Engineer: The target is a TPM domain-containing protein from an unclassified Rhodoferax, possibly just one domain of it: MEIRLLRWIRHRWFDDAALRLPHGIVERLAEGIRHCEQGHSAQVSLHIESSLPTSYMWRKQEMSALVEMRAKDLFAAKGIWDTEENNGLLIYLCLAERSVEFVFDRAVQRVIAAAEWESMLSRMAQHVQSSEIEVGMLKLLDEMSTLLAEHFPVTQGRTLTNEISDTPTLQ

The starting minibinder is: SFAEEFKAMSKAEQIRLLYKVMDLYDELYQETPEMFGTGEAERAARRKHNAGMAPTQEILREVRAQ

The predicted pose of the binder on its target:
């Protein structure tokens, strides 16, 4: 009871955290995603969440597992798995936990080693811990653009459909 | 219900839980400016919170000493 109560209080305390982010951050990050996607065909989605919903707070799992579960639940709910080439990916940021998670569809998982994603995740997490969310996210998108362009290049003469919105979600 | 679980706790357990809640609030007030950068409004709110917590923290220290 005690741990779950304290966890719940923390997340309710930060329920408005996304509203405190710098004005215009959504538009600037959306442009970064669009720029990143010019060099590759992978579909990048960004979800920034203030805090976990209360339904997660009473579960027995460790907080890191709950953040991962939330990211997977959002991946499914946002339909990111439903792309023609199975090349969707979600970047999830939970502000209350200062936590970043990636969720990858099958095509991305097959070609990019977990160690590469873990290295990018670690660098982004350091930016989040230092309250450098916008700078860190733009650097992450640039690194991802380079890596994804090698495995999912844009083919000349083919018009790519943007299957997932480039506008970040702020909750 | 949470209220039923709380009422079933001993008075010592209830006081310990309230102590931990107050400590968490104190921690959250310190962390919030660091997370989003500091403005004067955020610093003023933290000073006001810290001043308000002083009597509560003294009582909690006395409880811990027992």
């Amino acid at each position: 009871m005690e741990i779950r109560l304290l966890r719940w209080i923390r997340h309710r305390w930060f329920d408005d955290a996304a509203l405190r982010l710098p004005h215009g951050i959504v538009e600037r990050l959306a442009e970064g995603i669009r720029h990143c996607e010019q060099g590759h065909s992978a579909q990048v989605s960004l979800h920034i969440e203030s805090s976990l919903p209360t339904s997660y707070m009473w579960r027995k799992q460790e907080m890191s597992a709950l953040v991962e579960m939330r990211a997977k639940d959002l991946f499914a709910a946002k339909g990111i798995w439903d792309t023609e080439e199975n090349n969707g990916l979600l970047i999830y940021l939970c502000l209350a936990e200062r936590s970043v998670e990636f969720v990858f569809d099958r095509a991305v998982q097959r070609v990019i080693a977990a160690a590469e994603w873990e290295s990018m995740l670690s660098r982004m997490a350091q930016h989040v811990q230092s309250s450098e969310i916008e700078v860190g996210m733009l650097k992450l998108l640039d690194e991802m653009s380079t890596l994804l362009a090698e495995h999912f290049p844009v083919t000349q003469g083919r018009t790519l459909t943007n299957e997932i919105s480039d506008t970040p979600t702020l909750q | 219900s949470f209220a039923e679980e709380f009422k079933a706790m001993s008075k010592a357990e209830q006081i310990r839980l309230l102590y931990k809640v107050m400590d968490l609030y104190d921690e959250l007030y310190q962390e919030t400016p660091e997370m989003f950068g500091t403005g004067e409004a955020e610093r003023a709110a933290r000073r006001k919170h810290n001043a308000g917590m002083a009597p509560t923290q003294e009582i909690l220290r006395e409880v811990r000493a027992q």

How does it sit?

Analyst: All structures and binding changes here are a model's predictions, not observations. The binder's second helix lies along the target's N-terminal helical stretch, covering Leu5, Leu6, Ile9, Trp13 and Phe14. Its first helix meets target Met1, while the far end of the second reaches target Arg98 and Ser131.

Engineer: With that as the template, what does the binder mutant Leu17→Ile + Glu31→Asp do?

Analyst: Leu17 rests against target Met1, Glu2 and Leu5, and Glu31 forms salt bridges with target Arg10 and Arg98. The pair is disfavored by the calculation, and no reliable pose emerges. Isoleucine's branching may fit poorly, or aspartate may be too short to reach both arginines.

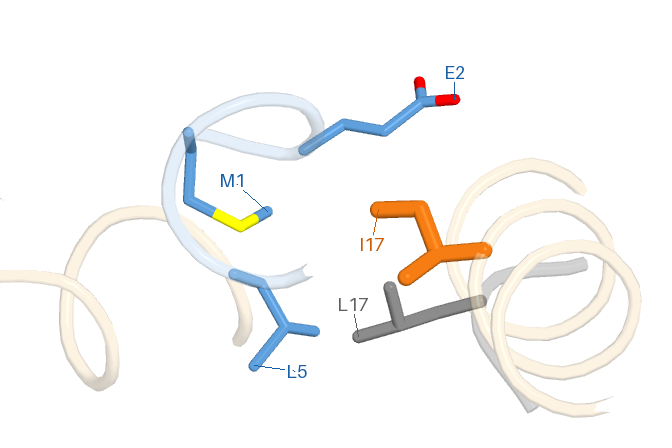
Leu17→Ile beside target Met1, Glu2 and Leu5, with the old side chain gray, the new one orange and target residues blue. The close-ups each come from a single predicted structure, whose polar contacts are dashed; the discussion ignores those that don't recur across predictions.

Engineer: And Val21→Lys + Leu28→Gln?

Analyst: Val21 touches target Ile9, and Leu28 lies against target Arg10, Trp13 and Phe14. Predicted affinity falls sharply, leaving the binder's placement uncertain. Both mutations put polar groups against a greasy surface, which probably makes burial costly.

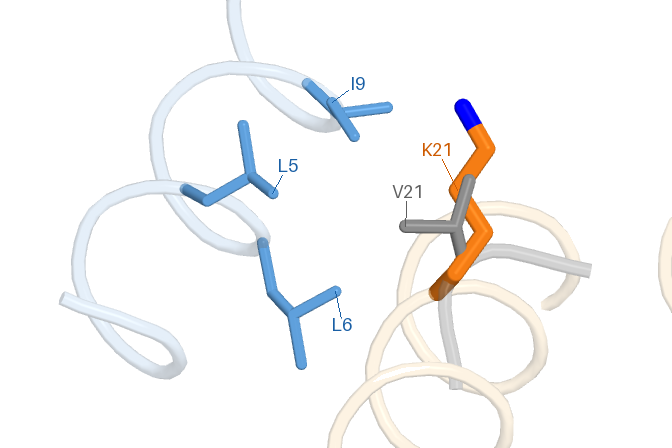
Val21→Lys overlaid on the template's pose, with target Leu5, Leu6 and Ile9.

Engineer: What about Phe2→Glu + Tyr29→Leu?

Analyst: Phe2 nestles among target Met1, Leu5 and Trp58, while Tyr29 meets target Trp13. The calculation strongly disfavors this mutant and settles on no dependable pose. A carboxylate seems ill suited to Phe2's hydrophobic surroundings, though the two mutations aren't separated.

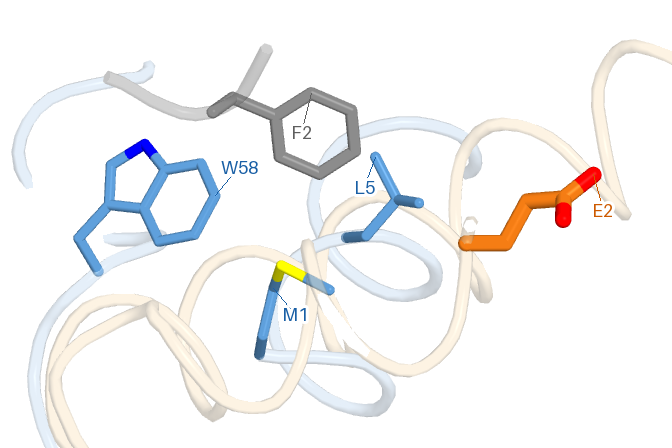
Phe2→Glu overlaid on the template's pose, with target Met1, Leu5 and Trp58.

Engineer: Glu5→Leu + Leu24→Glu?

Analyst: Glu5 contacts target Met1, and Leu24 covers target Leu6 and Ile9. Predicted affinity drops steeply, with no trustworthy pose. Burying a charge at position 24 is the likelier cause.

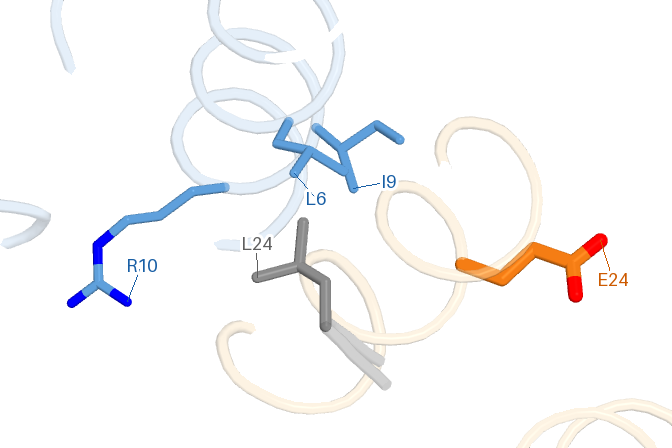
Leu24→Glu overlaid on the template's pose, with target Leu6, Ile9 and Arg10.

Engineer: How does Glu27→Gln fare?

Analyst: Glu27 has no lasting contact with the target. The mutation is heavily disfavored by the calculation, and the pose becomes uncertain. The contacts don't explain this, although negative charge may matter near an arginine-rich site.

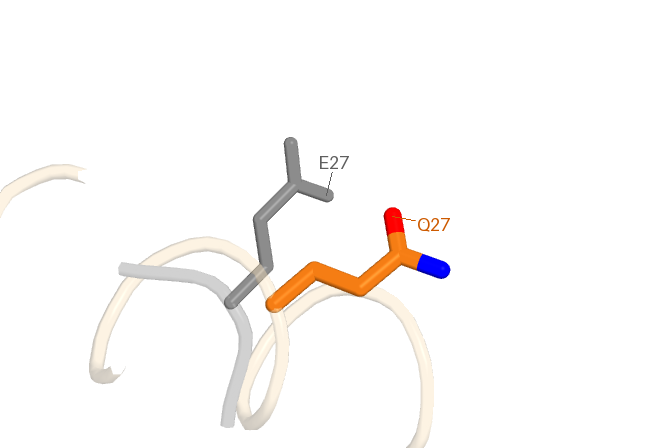
Glu27→Gln overlaid on the template's pose, with no target residue close enough to draw.

Engineer: What happens with Ala8→Glu + His49→Tyr?

Analyst: Neither Ala8, in the first helix, nor His49, in the third, steadily touches the target. Predicted affinity rises greatly, and this becomes the template. Tyr49 now lies against target Trp13, while Glu8 makes no steady contact. Binder Phe2 adds target Arg4 and Trp8, though binder Met9 leaves target Met1. Enclosing the tryptophan with another ring plausibly helps, but neither mutation is tested alone.

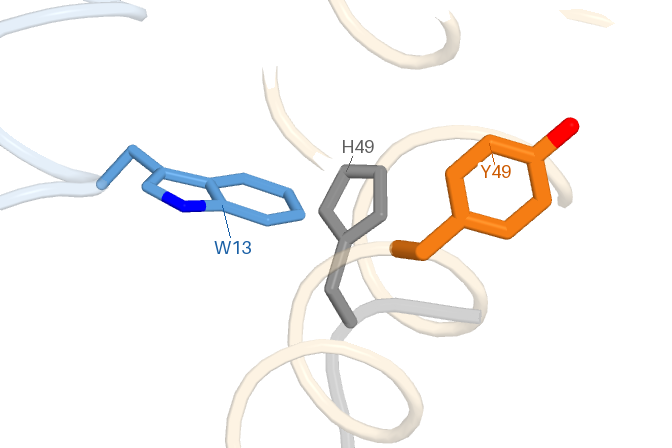
His49→Tyr beside target Trp13, with the old binder overlaid on the new pose.

Engineer: On that template, Leu24→Val + Lys48→Phe?

Analyst: Leu24 still covers target Leu6 and Ile9. Lys48 now leans on target Trp13, hydrogen-bonds to its backbone and pairs with target Asp16. The calculation disfavors the mutant by a wide margin. Val24 keeps both partners, and Phe48 meets target Ile9, Arg12 and Trp13, but the lysine's polar bonds vanish and binder Tyr25 loses target Trp13. Valine may underfill its site, or the bulky ring may disturb packing around the tryptophan.

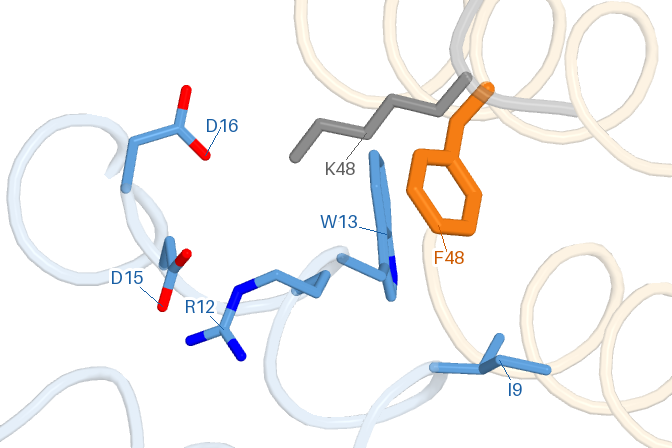
Lys48→Phe with target Ile9, Arg12, Trp13, Asp15 and Asp16.

Engineer: And Pro33→Ile?

Analyst: Pro33, late in the second helix, has no consistent target partner. Predicted affinity rises, so the template takes on Ile33. It only grazes target Ser131, but binder Glu31 gains a backbone hydrogen bond with target Arg98, and binder Glu34 a salt bridge to it. Some contact with target Phe14 is lost. Removing proline perhaps lets this stretch settle against the arginine.

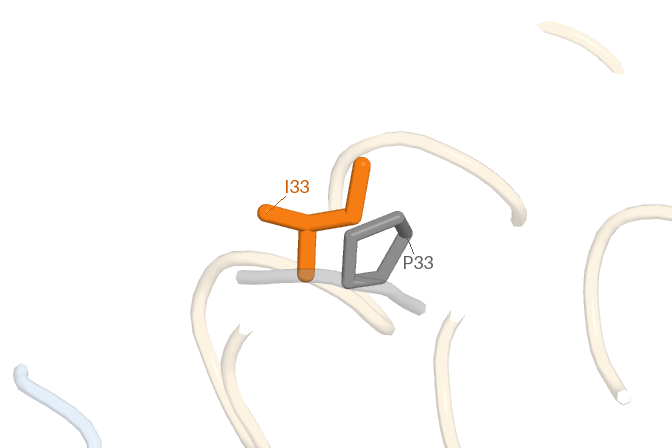
Pro33→Ile, with no target residue close enough to draw.

Engineer: What about Glu34→Gln + Met35→Gly?

Analyst: Glu34 pairs with target Arg98, Met35 rests on it, and both make backbone hydrogen bonds with target Ser131. There is a large fall in predicted affinity. Gln34 holds no steady contact, Gly35 merely brushes Ser131, and binder Glu31 loses its backbone bond with Arg98. Glycine removes packing and loosens helices, making it the stronger suspect.

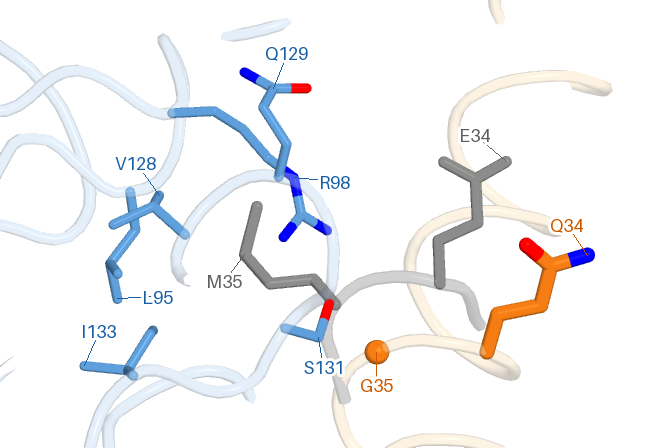
Glu34→Gln + Met35→Gly with target residues including Leu95, Arg98 and Ser131.

Engineer: Gln57→Asn?

Analyst: Gln57, in the third helix, has no steady target contact. Predicted affinity is essentially unchanged, and the template stays. Asn57 finds no partner either, which probably explains the indifference.

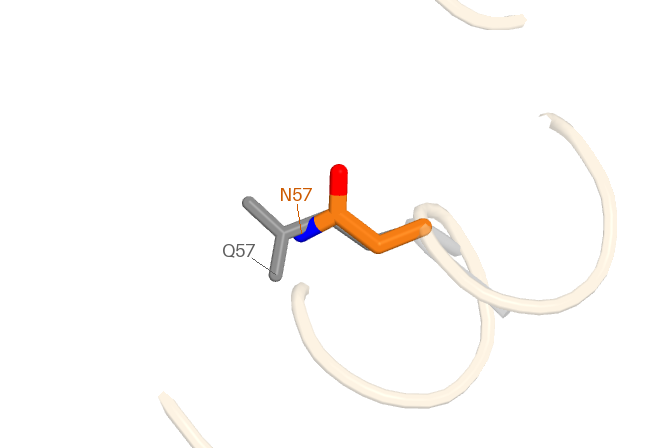
Gln57→Asn, with no target residue close enough to draw.

Engineer: How about Lys20→Asn?

Analyst: Lys20 lies against target Glu2 and forms a salt bridge with it. The calculation has no real preference, so lysine remains. Asn20 hydrogen-bonds to the same glutamate, apparently an adequate substitute.

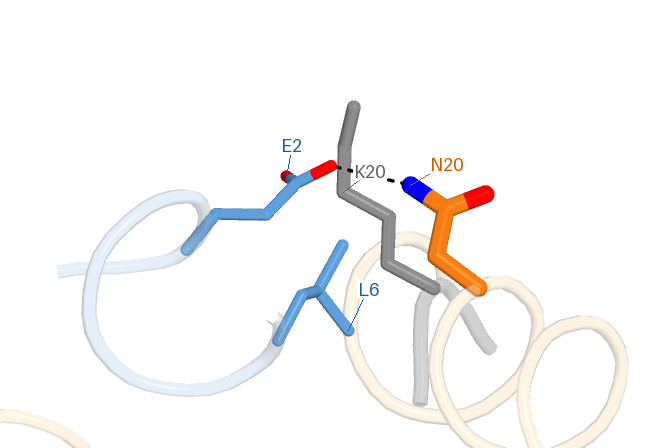
Lys20→Asn with target Glu2 and Leu6.

Engineer: And Ala44→Gly?

Analyst: Ala44 just skims target Arg20. Predicted affinity holds about level, and the template is kept. Gly44 skims it too, although binder Met35 loses its bond with target Ser131. The methyl group seems to contribute little.

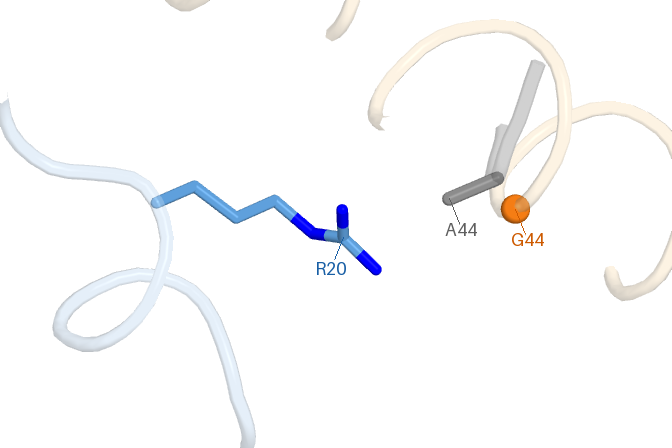
Ala44→Gly beside target Arg20.

Engineer: What does Ala45→Ser do?

Analyst: Ala45 lightly touches target Trp13. The mutation is neither favored nor disfavored, and isn't adopted. Ser45 sits more fully against the ring, but a small polar group probably gains little there.

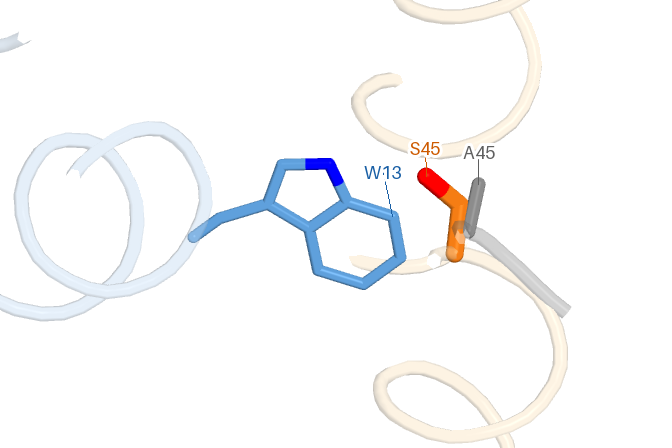
Ala45→Ser beside target Trp13.

Engineer: And together, Ala45→Ser + Lys48→Val?

Analyst: Ala45 brushes target Trp13, while Lys48 engages target Trp13 and Asp16 but sits near the like charge of target Arg20. Predicted affinity hardly moves, leaving the template as it is. Ser45 meets Trp13, and Val48 contacts Trp13, Asp16 and Ala17 on the target. New packing and relief from repulsion may offset the lost bonds, so lysine looks dispensable.

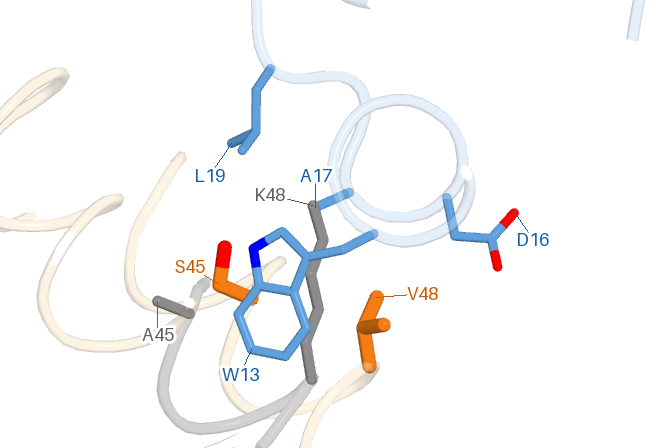
Ala45→Ser + Lys48→Val with target Trp13, Asp16, Ala17 and Leu19.

Engineer: What of Glu34→Leu?

Analyst: Glu34 links to target Arg98 and Ser131. The calculation rates the mutant about equal, so glutamate stays. Leu34 gives up the salt bridge but retains backbone bonding with Ser131, and binder Met35 gains target Val128 and Ile133. Charge here seems optional, which casts more suspicion on Gly35 earlier.

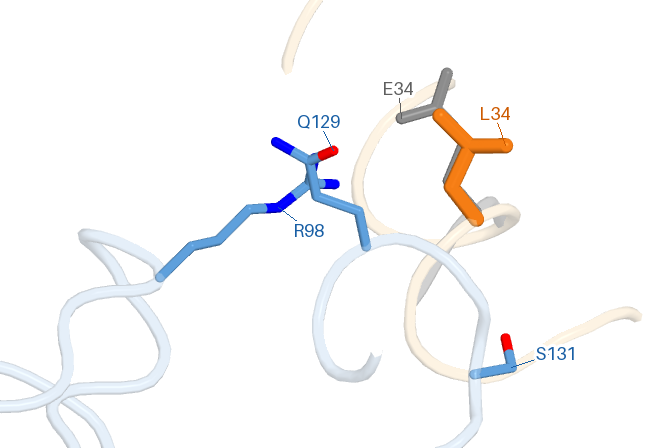
Glu34→Leu with target Arg98, Gln129 and Ser131.

Engineer: Tyr29→Gln + Thr32→Ile?

Analyst: Tyr29 lies against target Trp13, and Thr32 hydrogen-bonds to it. Predicted affinity is much the same, and neither is carried forward. Gln29 scarcely reaches the tryptophan, Ile32 meets target Phe14, and binder Glu31 loses its salt bridge with target Arg98. Added hydrophobic contact may balance those losses.

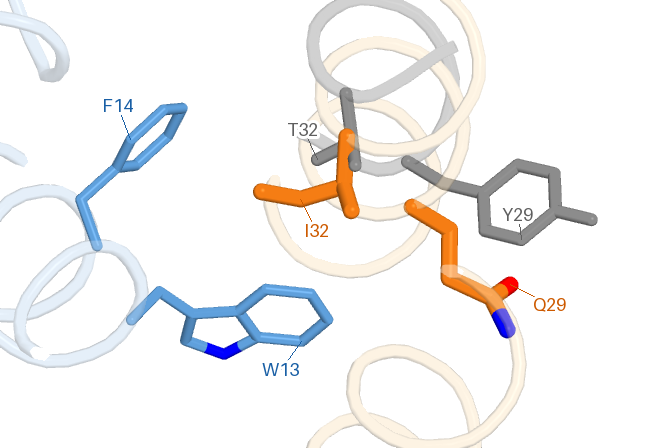
Tyr29→Gln + Thr32→Ile with target Trp13 and Phe14.

Engineer: And Glu5→Val + Met35→Leu?

Analyst: Glu5 touches target Met1 and pairs with target Arg4, while Met35 contacts target Arg98 and Ser131. The calculation shows no clear shift, and the template stands. Val5 keeps Met1, and Leu35 rests on target Phe14 and Arg98, suggesting that another sizable hydrophobe can replace methionine.

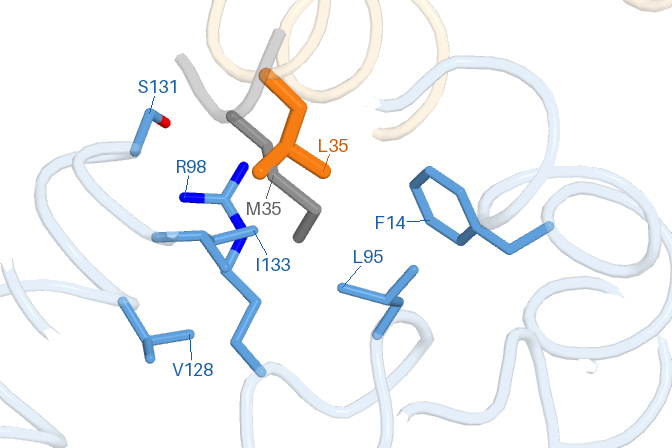
Met35→Leu with target residues including Phe14, Leu95, Arg98 and Ile133.

Engineer: Which design is best overall?

Analyst: The one carrying Ala8→Glu + Pro33→Ile + His49→Tyr, with a confidently modelled interface and predicted affinity far above the start: SFAEEFKEMSKAEQIRLLYKVMDLYDELYQETIEMFGTGEAERAARRKYNAGMAPTQEILREVRAQ

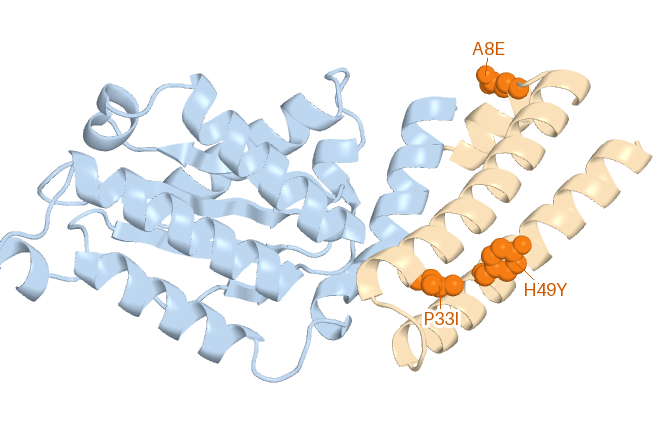
The final complex, target pale blue and binder pale orange, with side chains that differ from the start as orange spheres.

Engineer: So what does this target want from a binder?

Analyst: The predictions favor a hydrophobic stripe of binder Phe2, Leu17, Val21, Leu24 and Leu28 running from target Met1 to Phe14, with Tyr25 and Tyr49 against target Trp13. They favor glutamates at binder positions 27 and 31, which both pair with target Arg10 in the final model, Glu31 also reaching Arg98. Isoleucine is preferred to proline at 33, and methionine or leucine suits 35. Binder positions 20, 34, 44, 45 and 57 tolerate the alternatives tried singly.

Avoid neutralizing Glu27. The other warnings rest on paired mutations and are less certain: avoid polar or charged groups in the stripe, shorter side chains at 24 or 31, phenylalanine at 48 and glycine at 35.